The site on this target, an NAD-binding protein from Agaricales, posed a mixed chemical problem. A helical stretch running from V203 to A215 offered largely nonpolar side chains that needed covering, while a nearby glycine-rich segment, G97 to G102, offered backbone groups that needed hydrogen-bond partners. A 76-residue minibinder had to satisfy both at once.

Target sequence: MSTATQEYTRVAVVTGASRGIGKGIALRLAADGLDVVVADLADQKDSLSAVAEEIRGLGRKALTVSCDVSKEDEVQAMVDATVSELGRLDVMVANAGIGVGGSVMDADIEAWEKCWAVNIKGVLFCYKHAARQMVKQGDGGRIIGASSICGQKGYAGIGAYCISKAAVRSLTQTTALELREHNITVNAYAPGVIDTAISASTVSGLTSFYKFLVANPLDEEHGAGYHIKQLLKIPEGVRTGQPSDVANVVSFLVSSKSHFVTGQTLCVDDGVHFT

Starting binder: GLSEERRREILAEAQKLNELAKVKPGEETPEQRRLAAELNALPEGYSRAERREFVRLFKQLMEADPTVSPTYYIPT

This is the structural model for those sequences.
């Protein structure tokens, strides 16, 4: 570093990047000038490759990685591949997550544990292995997790999810305190209702879509964002956000201008939740 | 309304969805994935009333079948 004046391209990893918010973040970071590793489950391979091609179309390097974030060895392999192929890791966006619907009284414990394995342990593994690599590099870094307005307070019918997103908020605070001495910031974003498509390309995606419709009878004139607002009893005047609304916040948290912001969970929700 | 014959046709498709609803995430076979794709395409050919009937029939099947969990997953 100090022996030669050499500029380098920062490298980001975004998990859950094949669609929705994660895709929006990955494309925004590429537009900001980062090389980007996009990661998702093996069954999202085609969608993930399409995102990588969009990134390359922006003039940046892209790497696709198949990674189940609930499996620590796969998260470590993802970080190792990032360093091997792109030379470094500067930004970790632990965006992968799943939602689980159902009442507390009828809780499907196996489904709840799966939610937590992805949303809690998956974020922990991303934080852990990104931190280890960034400390070894000695150049600081940016670690960003996915919370939710559901992590700020409970909402009926989605307890597993709310618990998991509250856990991310707490983990973000703890990790930020531990990594401050290494010039690494650790923050989370807490989206409100964001317009993302439910994937029907999997059996689970299709059946979950219809189970959602059974539980939340729909006015066919409105999209999923409207129905989620009805489920969460969010006022109709609150707008449905877009993936770019979240990506704009992540872009700031990745930038040098955010160096004094750490340990924070920032609501991106059109005013649903206040401190 | 829908004829009884049309309702029976929609019921047959809802029964296929109910069977797929028993499949755990990540455990689907290629055949089950193909059936899901076929079912996903059905609403493009359905009228508004037919779509409502499909959802209504699936609700009834699910409620009558203790092996089908009402738990759903939302990718985020």
């Amino acid at each position: 570093m100090s022996t030669a004046t050499q500029e380098y391209t920062r490298v980001a990893v975004v998990t859950g990047a094949s669609r929705g918010i994660g895709k929006g973040i990955a494309l925004r970071l590429a537009a900001d000038g980062l090389d980007v590793v996009v990661a998702d489950l093996a069954d999202q391979k085609d969608s993930l490759s399409a995102v990588a091609e969009e990134i390359r179309g922006l003039g940046r390097k892209a790497l696709t990685v198949s990674c189940d974030v609930s499996k620590e060895d796969e998260v470590q392999a993802m970080v190792d591949a990032t360093v091997s192929e792109l030379g470094r890791l500067d930004v970790m966006v632990a965006n992968a997550g799943i939602g689980v619907g159902g009442s507390v009284m009828d809780a499907d414990i196996e489904a709840w544990e799966k939610c937590w394995a992805v949303n809690i342990k998956g974020v922990l593994f991303c934080y852990k292995h990104a931190a280890r690599q960034m400390v070894k590099q000695g150049d600081g870094g940016r670690i960003i997790g996915a919370s939710s307005i559901c992590g700020q307070k409970g909402y009926a019918g989605i307890g597993a999810y709310c618990i998991s997103k509250a856990a991310v908020r707490s983990l973000t605070q703890t990790t930020a305190l531990e990594l401050r001495e290494h010039n690494i910031t650790v923050n989370a974003y807490a989206p409100g209702v964001i317009d993302t498509a439910i994937s029907a390309s999997t059996v689970s995606g299709l059946t979950s879509f219809y189970k959602f419709l059974v539980a939340n009878p729909l006015d066919e004139e409105h999209g999923a964002g409207y129905h989620i607002k009805q489920l969460l009893k969010i006022p109709e005047g609150v707008r449905t956000g877009q993936p770019s609304d979240v990506a704009n916040v992540v872009s700031f948290l990745v930038s040098s201008k955010s160096h004094f912001v750490t340990g924070q969970t920032l609501c991106v929700d059109d005013g649903v939740h206040f401190t | 309304g829908l004829s009884e014959e049309r309702r029976r046709e929609i019921l047959a498709e809802a029964q296929k969805l109910n069977e797929l609803a028993k499949v755990k995430p990540g455990e689907e076979t290629p055949e089950q994935r193909r059936l899901a794709a076929e079912l996903n395409a059905l609403p493009e050919g359905y009228s508004r009333a037919e779509r409502r009937e499909f959802v209504r029939l699936f609700k009834q099947l699910m409620e009558a079948d203790p092996t089908v969990s009402p738990t759903y997953y939302i990718p985020t």

The starting binder set its three helices against the target's helical stretch and paired a short C-terminal strand with target G99 and G101. A script chose the mutations, and each mutant was compared with the parent sequence, meaning the best design up to that point. All structures and outcomes here were predicted by a model, and none was checked by experiment.

## Mutant 1: positions 37, 55 and 74

A37->K + V55->I + I74->F outperformed the starting binder in silico by a wide margin. In the binder's strand, I74 had hydrogen-bonded to the backbone of target G99 and packed against that residue alone. F74 kept both interactions and also reached target V100, I158 and Y161. In helix 3, I55 touched target Y210, whereas valine had also touched L213. Position 37, in helix 2, made no lasting contact before or after. The aromatic ring filling a nonpolar patch was the likeliest source of the gain, although no mutation was isolated. All three were carried forward.

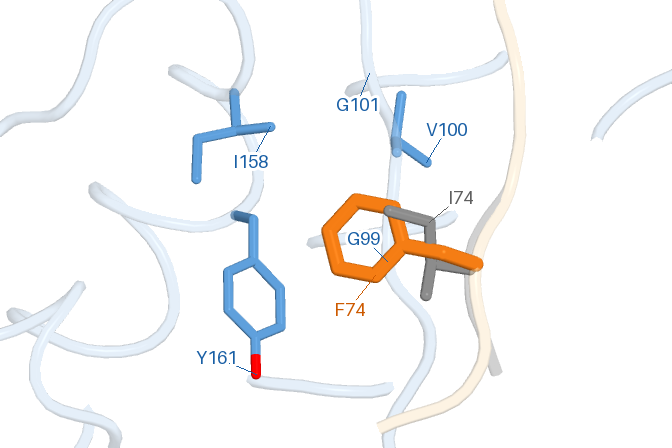
I74->F beside target G99, V100, G101, I158 and Y161, with the old side chain in gray, the new one in orange and target residues in blue. Only one of the repeated predictions is pictured each time, with dashes for its possible hydrogen bonds; the text follows the consensus of the predictions, so the two can differ.

## Mutant 2: positions 25, 40 and 54

P25->V + N40->Y + F54->A was computed to be strongly unfavorable. The binder shifted on the target. A54 lacked the ring that had rested on target Y210, and Y40 met target V203 and F209 where asparagine had met L206. In the loop, V25 only grazed target S204, which proline had packed against. Binder L17 also lost its contacts with target L206, T207 and Y210. Removing bulk in one place and adding it in another may have unseated the helices. The parent sequence was kept.

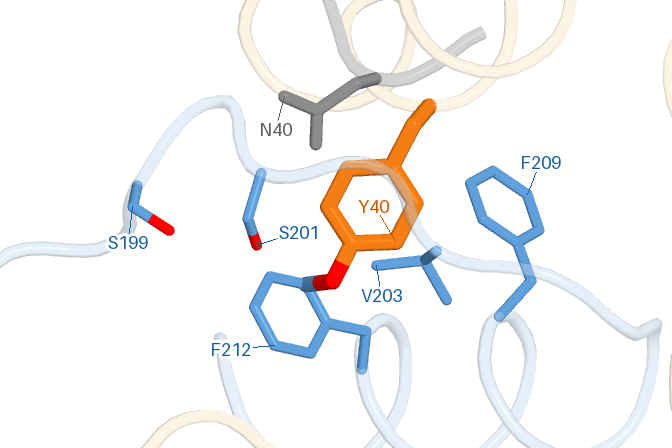
N40->Y, with the old binder laid onto the new pose, near target S199, S201, V203, F209 and F212.

## Mutant 3: positions 32, 51 and 69

Q32->K + R51->P + S69->N was far inferior by the score, and no reliable complex was predicted. Binder Q32 and R51 had only brushed target V203 and E220, respectively, while S69 had formed a backbone hydrogen bond to target K211. Proline lacks the amide hydrogen that a helix relies on, so P51 may have disrupted helix 3, but the other mutations could not be cleared. None was retained.

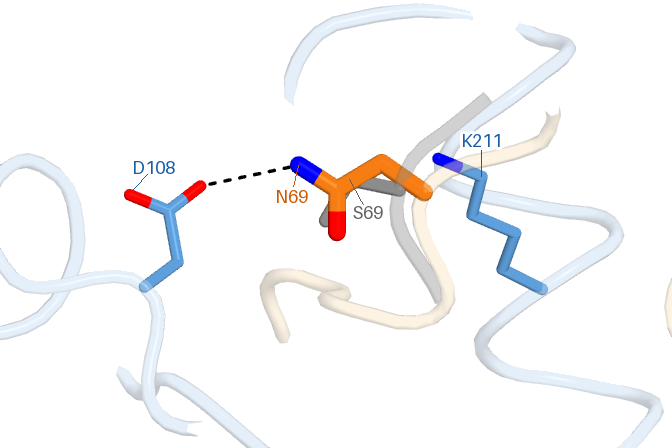
S69->N near target D108 and K211.

## Mutant 4: position 43

P43->L was expected to help. Proline at this helix 2 position had scarcely reached target Y210, whereas leucine packed against it, and binder R51 gained a hydrogen bond to the same tyrosine. A longer nonpolar side chain plausibly covered the ring more fully, and replacing proline may also have steadied the helix. L43 entered the parent sequence.

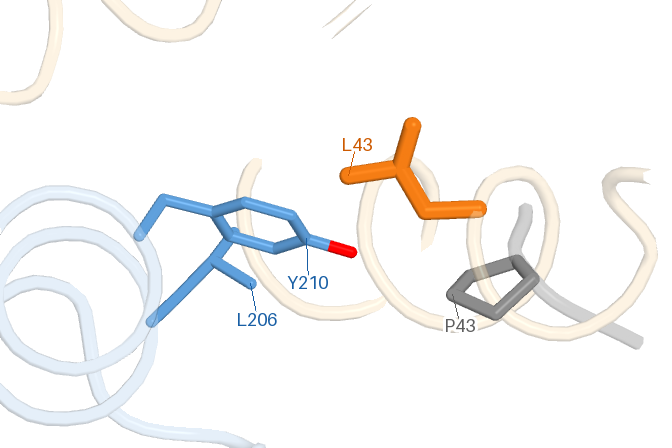
P43->L beside target L206 and Y210.

## Mutant 5: position 20

L20->Y underperformed the parent sequence in silico. Both side chains packed from helix 1 onto target V203, and binder E28 picked up a contact with target T202, so the contacts did not explain the decline. Leucine may simply have fitted the small aliphatic valine better than a flat ring with a polar tip. L20 stayed.

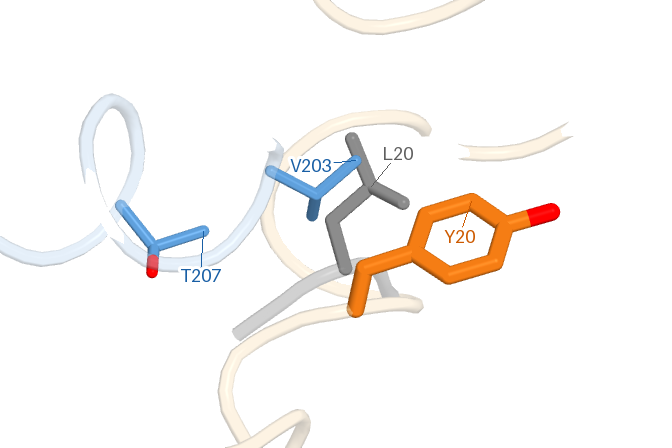
L20->Y beside target V203 and T207.

## Mutant 6: positions 23, 69 and 72

V23->I + S69->Q + Y72->M was expected to hurt badly and yielded no trustworthy pose. Binder Y72 had paired its backbone with target G101 and packed against G101, S208, K211 and F212, bridging the two parts of the site. Flexible methionine may have been a poor substitute for that ring. However, the loop residues V23 and S69 had also contacted the target, at V203 and K211, so the cause remained uncertain. The mutant was dropped.

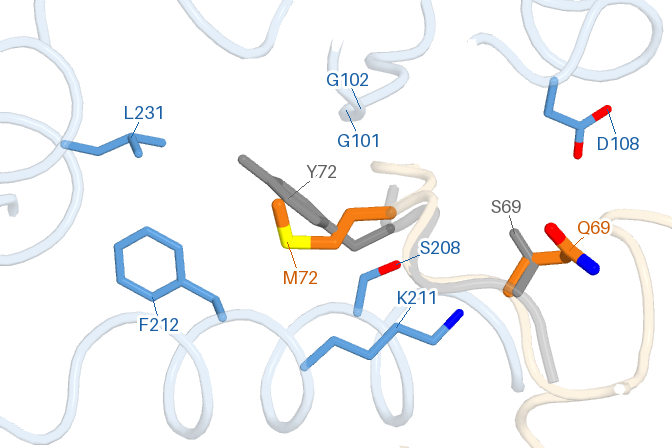
Y72->M and S69->Q near target G101, G102, D108, S208, K211, F212 and L231.

## Mutant 7: positions 25, 54 and 55

P25->Y + F54->L + I55->V was computed to be roughly neutral. Y25 packed against target K114 and S204, where proline in the current parent had made only a glancing contact. L54 still met target Y210, and V55 touched target Y210, L213 and V214, just as I55 did in this parent. Helix 3 thus appeared to tolerate modest nonpolar swaps, unless gains and losses had cancelled. The parent sequence was unchanged.

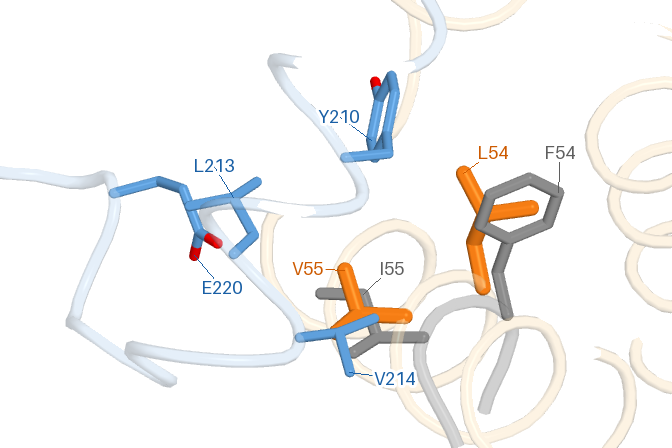
I55->V and F54->L beside target Y210, L213, V214 and E220.

## Mutant 8: position 36

A36->L proved far inferior by the score. Alanine in helix 2 had touched target V203, and leucine touched S201, T202 and L206 as well. The wider contact brought no benefit, which suggested that the helix already lay close to the target and that extra bulk crowded it. A36 was kept.

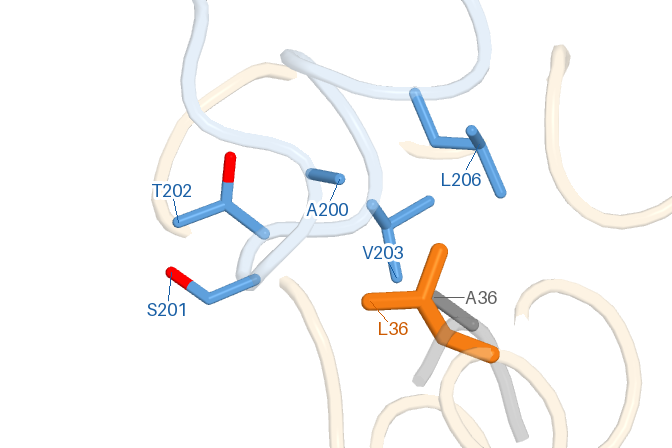
A36->L among target A200, S201, T202, V203 and L206.

## Mutant 9: position 74

For F74->Y, the computed effect was strongly unfavorable, with no dependable pose. Phenylalanine had lain against target G99, V100, I158 and Y161, and tyrosine differed only by a hydroxyl. That group probably either lacked room or faced burial without a hydrogen-bond partner. This reading fitted the earlier acceptance of nonpolar isoleucine here. F74 remained.

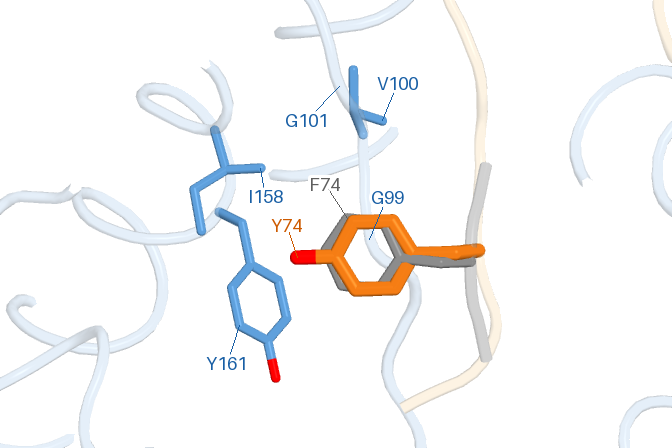
F74->Y beside target G99, V100, G101, I158 and Y161.

## Mutant 10: position 33

R33->E was superior by the score. Arginine in helix 2 had made only marginal contact with target S201, T202 and V203. Glutamate packed against T202 and V203 and hydrogen-bonded to the V203 backbone. A carboxylate suits the exposed amide groups at the start of a helix, so it probably capped the target helix. Nearby, binder A36 gained target T202, N40 gained A200, and K37 formed a backbone-to-backbone hydrogen bond with S201, consistent with helix 2 settling closer. E33 was carried forward.

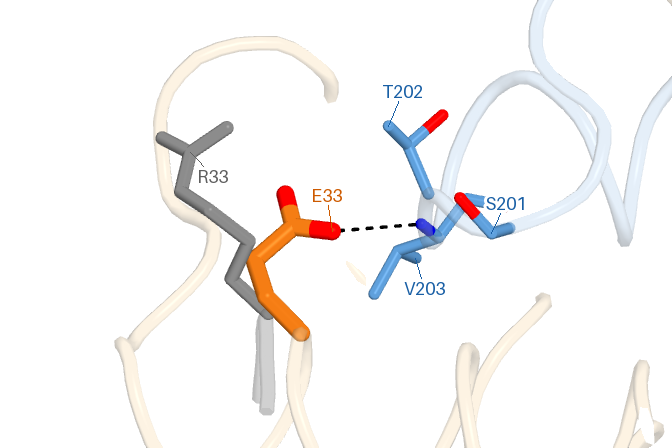
R33->E beside target S201, T202 and V203.

## Mutant 11: positions 33, 37 and 69

E33->D + K37->R + S69->E underperformed heavily in silico. The shorter D33 kept the hydrogen bond to target V203 but lost the packing on T202 and V203. R37 touched target S201 without the earlier backbone pairing. E69 kept its backbone bond to target K211 but brought a negative charge close to target D108. Looser seating of helix 2 and charge repulsion were both plausible causes, and all three mutations were discarded.

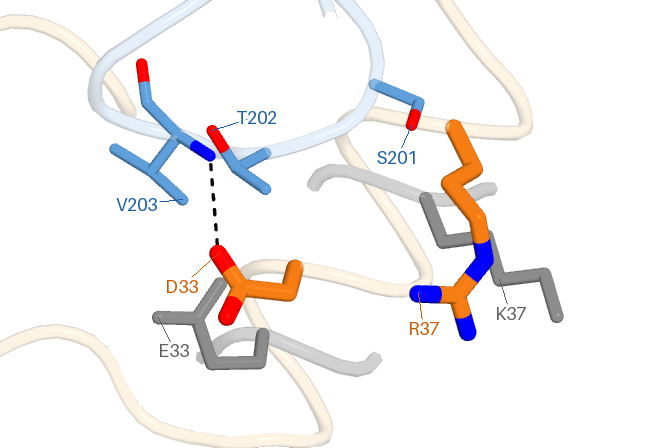
E33->D and K37->R near target S201, T202 and V203.

## Mutant 12: positions 37, 43 and 54

K37->Y + L43->M + F54->W was expected to hurt substantially. The contacts gave little indication why. Y37 preserved the backbone bond to target S201 and added packing there, while M43 and W54 both still met target Y210. Tryptophan may have been too bulky for the cluster around that tyrosine, though this was not tested separately. The parent sequence stood.

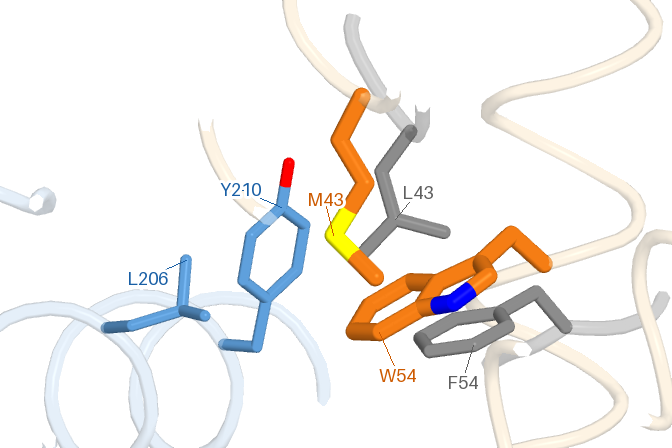
L43->M and F54->W beside target L206 and Y210.

## Mutant 13: positions 40, 48 and 72

With N40->I + R48->K + Y72->V, the design was far inferior by the score and could not be placed on the target with confidence. Binder N40 had packed against target A200, S201 and L206, and R48 in helix 3 had formed a salt bridge with target E221. Lysine preserved that charge, but valine was much too short to span the surface covered by Y72. Losing the ring was again a reasonable suspect, again without being isolated. Nothing was carried forward.

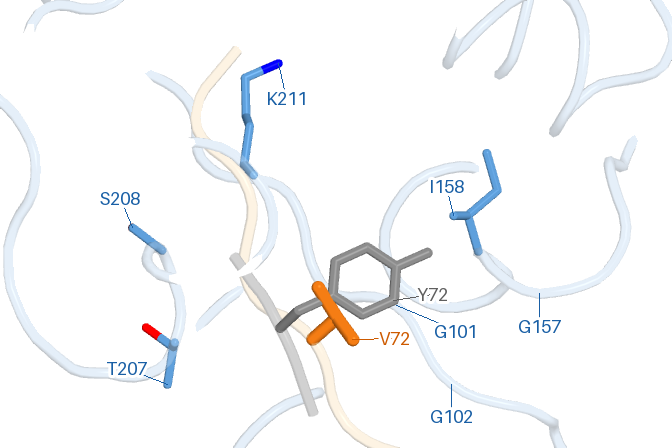
Y72->V near target G101, G102, G157, I158, T207, S208 and K211.

## Mutant 14: position 36

A36->H was computed to be highly unfavorable. Alanine had sat against target T202 and V203, whereas histidine only skimmed L206 and T207. Binder L20 and E28 lost target V203, and E33 lost T202, despite a few new contacts elsewhere. As with leucine, the side chain seemed too large, this time prying the binder away from the start of the target helix. Alanine stayed.

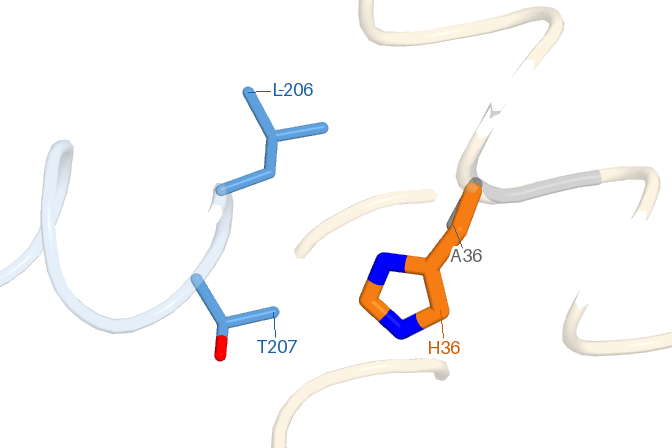
A36->H, with the old binder laid onto the new pose, near target L206 and T207.

## Mutant 15: position 62

M62->F underperformed in silico. From helix 3, both residues packed against target K211 and V214, so no change of partners accounted for the result. Flexible methionine may have followed this surface better than a rigid ring could. M62 was retained.

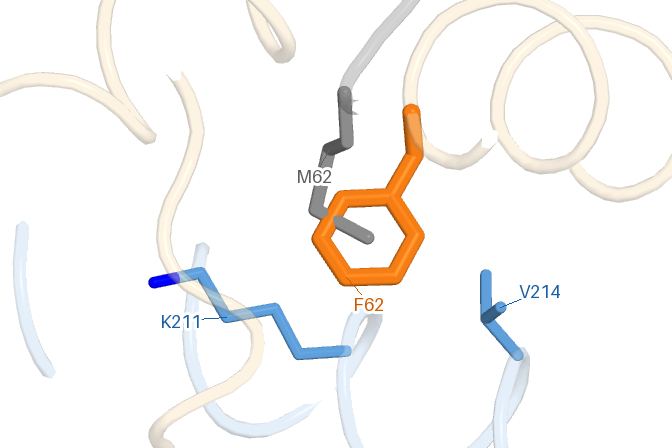
M62->F beside target K211 and V214.

## Mutant 16: position 23

V23->F was expected to hurt considerably. Valine in this binder loop had lightly touched target V203, and phenylalanine found no stable partner. Binder E33 and A36 lost target T202, and K37 lost its backbone bond to S201, while T71 and T76 gained contacts with target D108 and R19, respectively. The damage therefore looked indirect, perhaps from a reshaped loop displacing helix 2. The mutation was rejected.

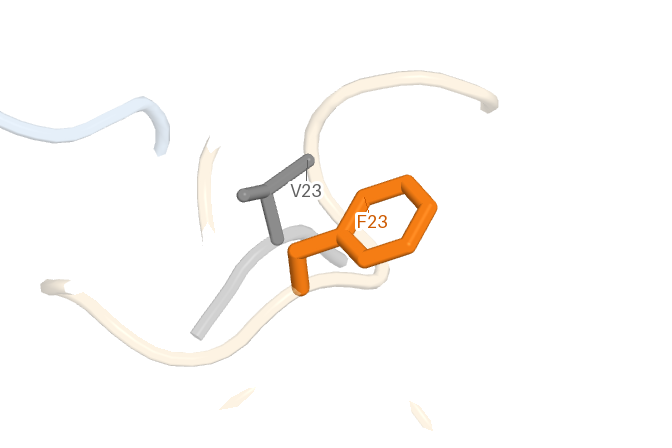
V23->F, with the old binder laid onto the new pose and no target residue close enough to be drawn.

## What the predictions favored

The best design was mutant 10, which carried R33->E + A37->K + P43->L + V55->I + I74->F. It far outperformed the starting binder in silico, and its interface was predicted with confidence.

Final binder: GLSEERRREILAEAQKLNELAKVKPGEETPEQERLAKELNALLEGYSRAERREFIRLFKQLMEADPTVSPTYYFPT

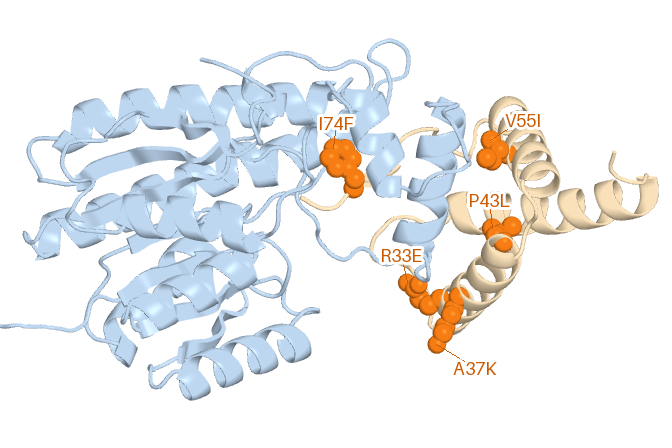
The whole final complex, with the target in pale blue, the binder in pale orange and the side chains that differ from the start as orange spheres.

Along the target's glycine-rich segment, the predictions favored a binder strand paired with G99 and G101. Binder position 74 was best served by phenylalanine, with no hydroxyl, against target V100, I158 and Y161. Tyrosine at binder position 72 linked this strand to the target helix and appeared worth keeping, although it was only ever replaced alongside other residues.

At the start of the target helix, the predictions favored glutamate at binder position 33 to reach the V203 backbone, alanine at 36 to allow a close approach, and leucine at 20 against V203. Farther along, they favored a nonpolar cover for target Y210 and V214, supplied by binder L17, L43, F54, I55, F58 and M62, with some apparent latitude at 54 and 55.

The changes to avoid, by these predictions, were added bulk at binder position 36 and aromatic rings at 20, 23 or 62. Proline within helix 3 and a negative charge near target D108 were also suspect, on weaker evidence. Touching more of the target was not enough, and the modelled gains appeared to come from side chains that matched the local space and polarity.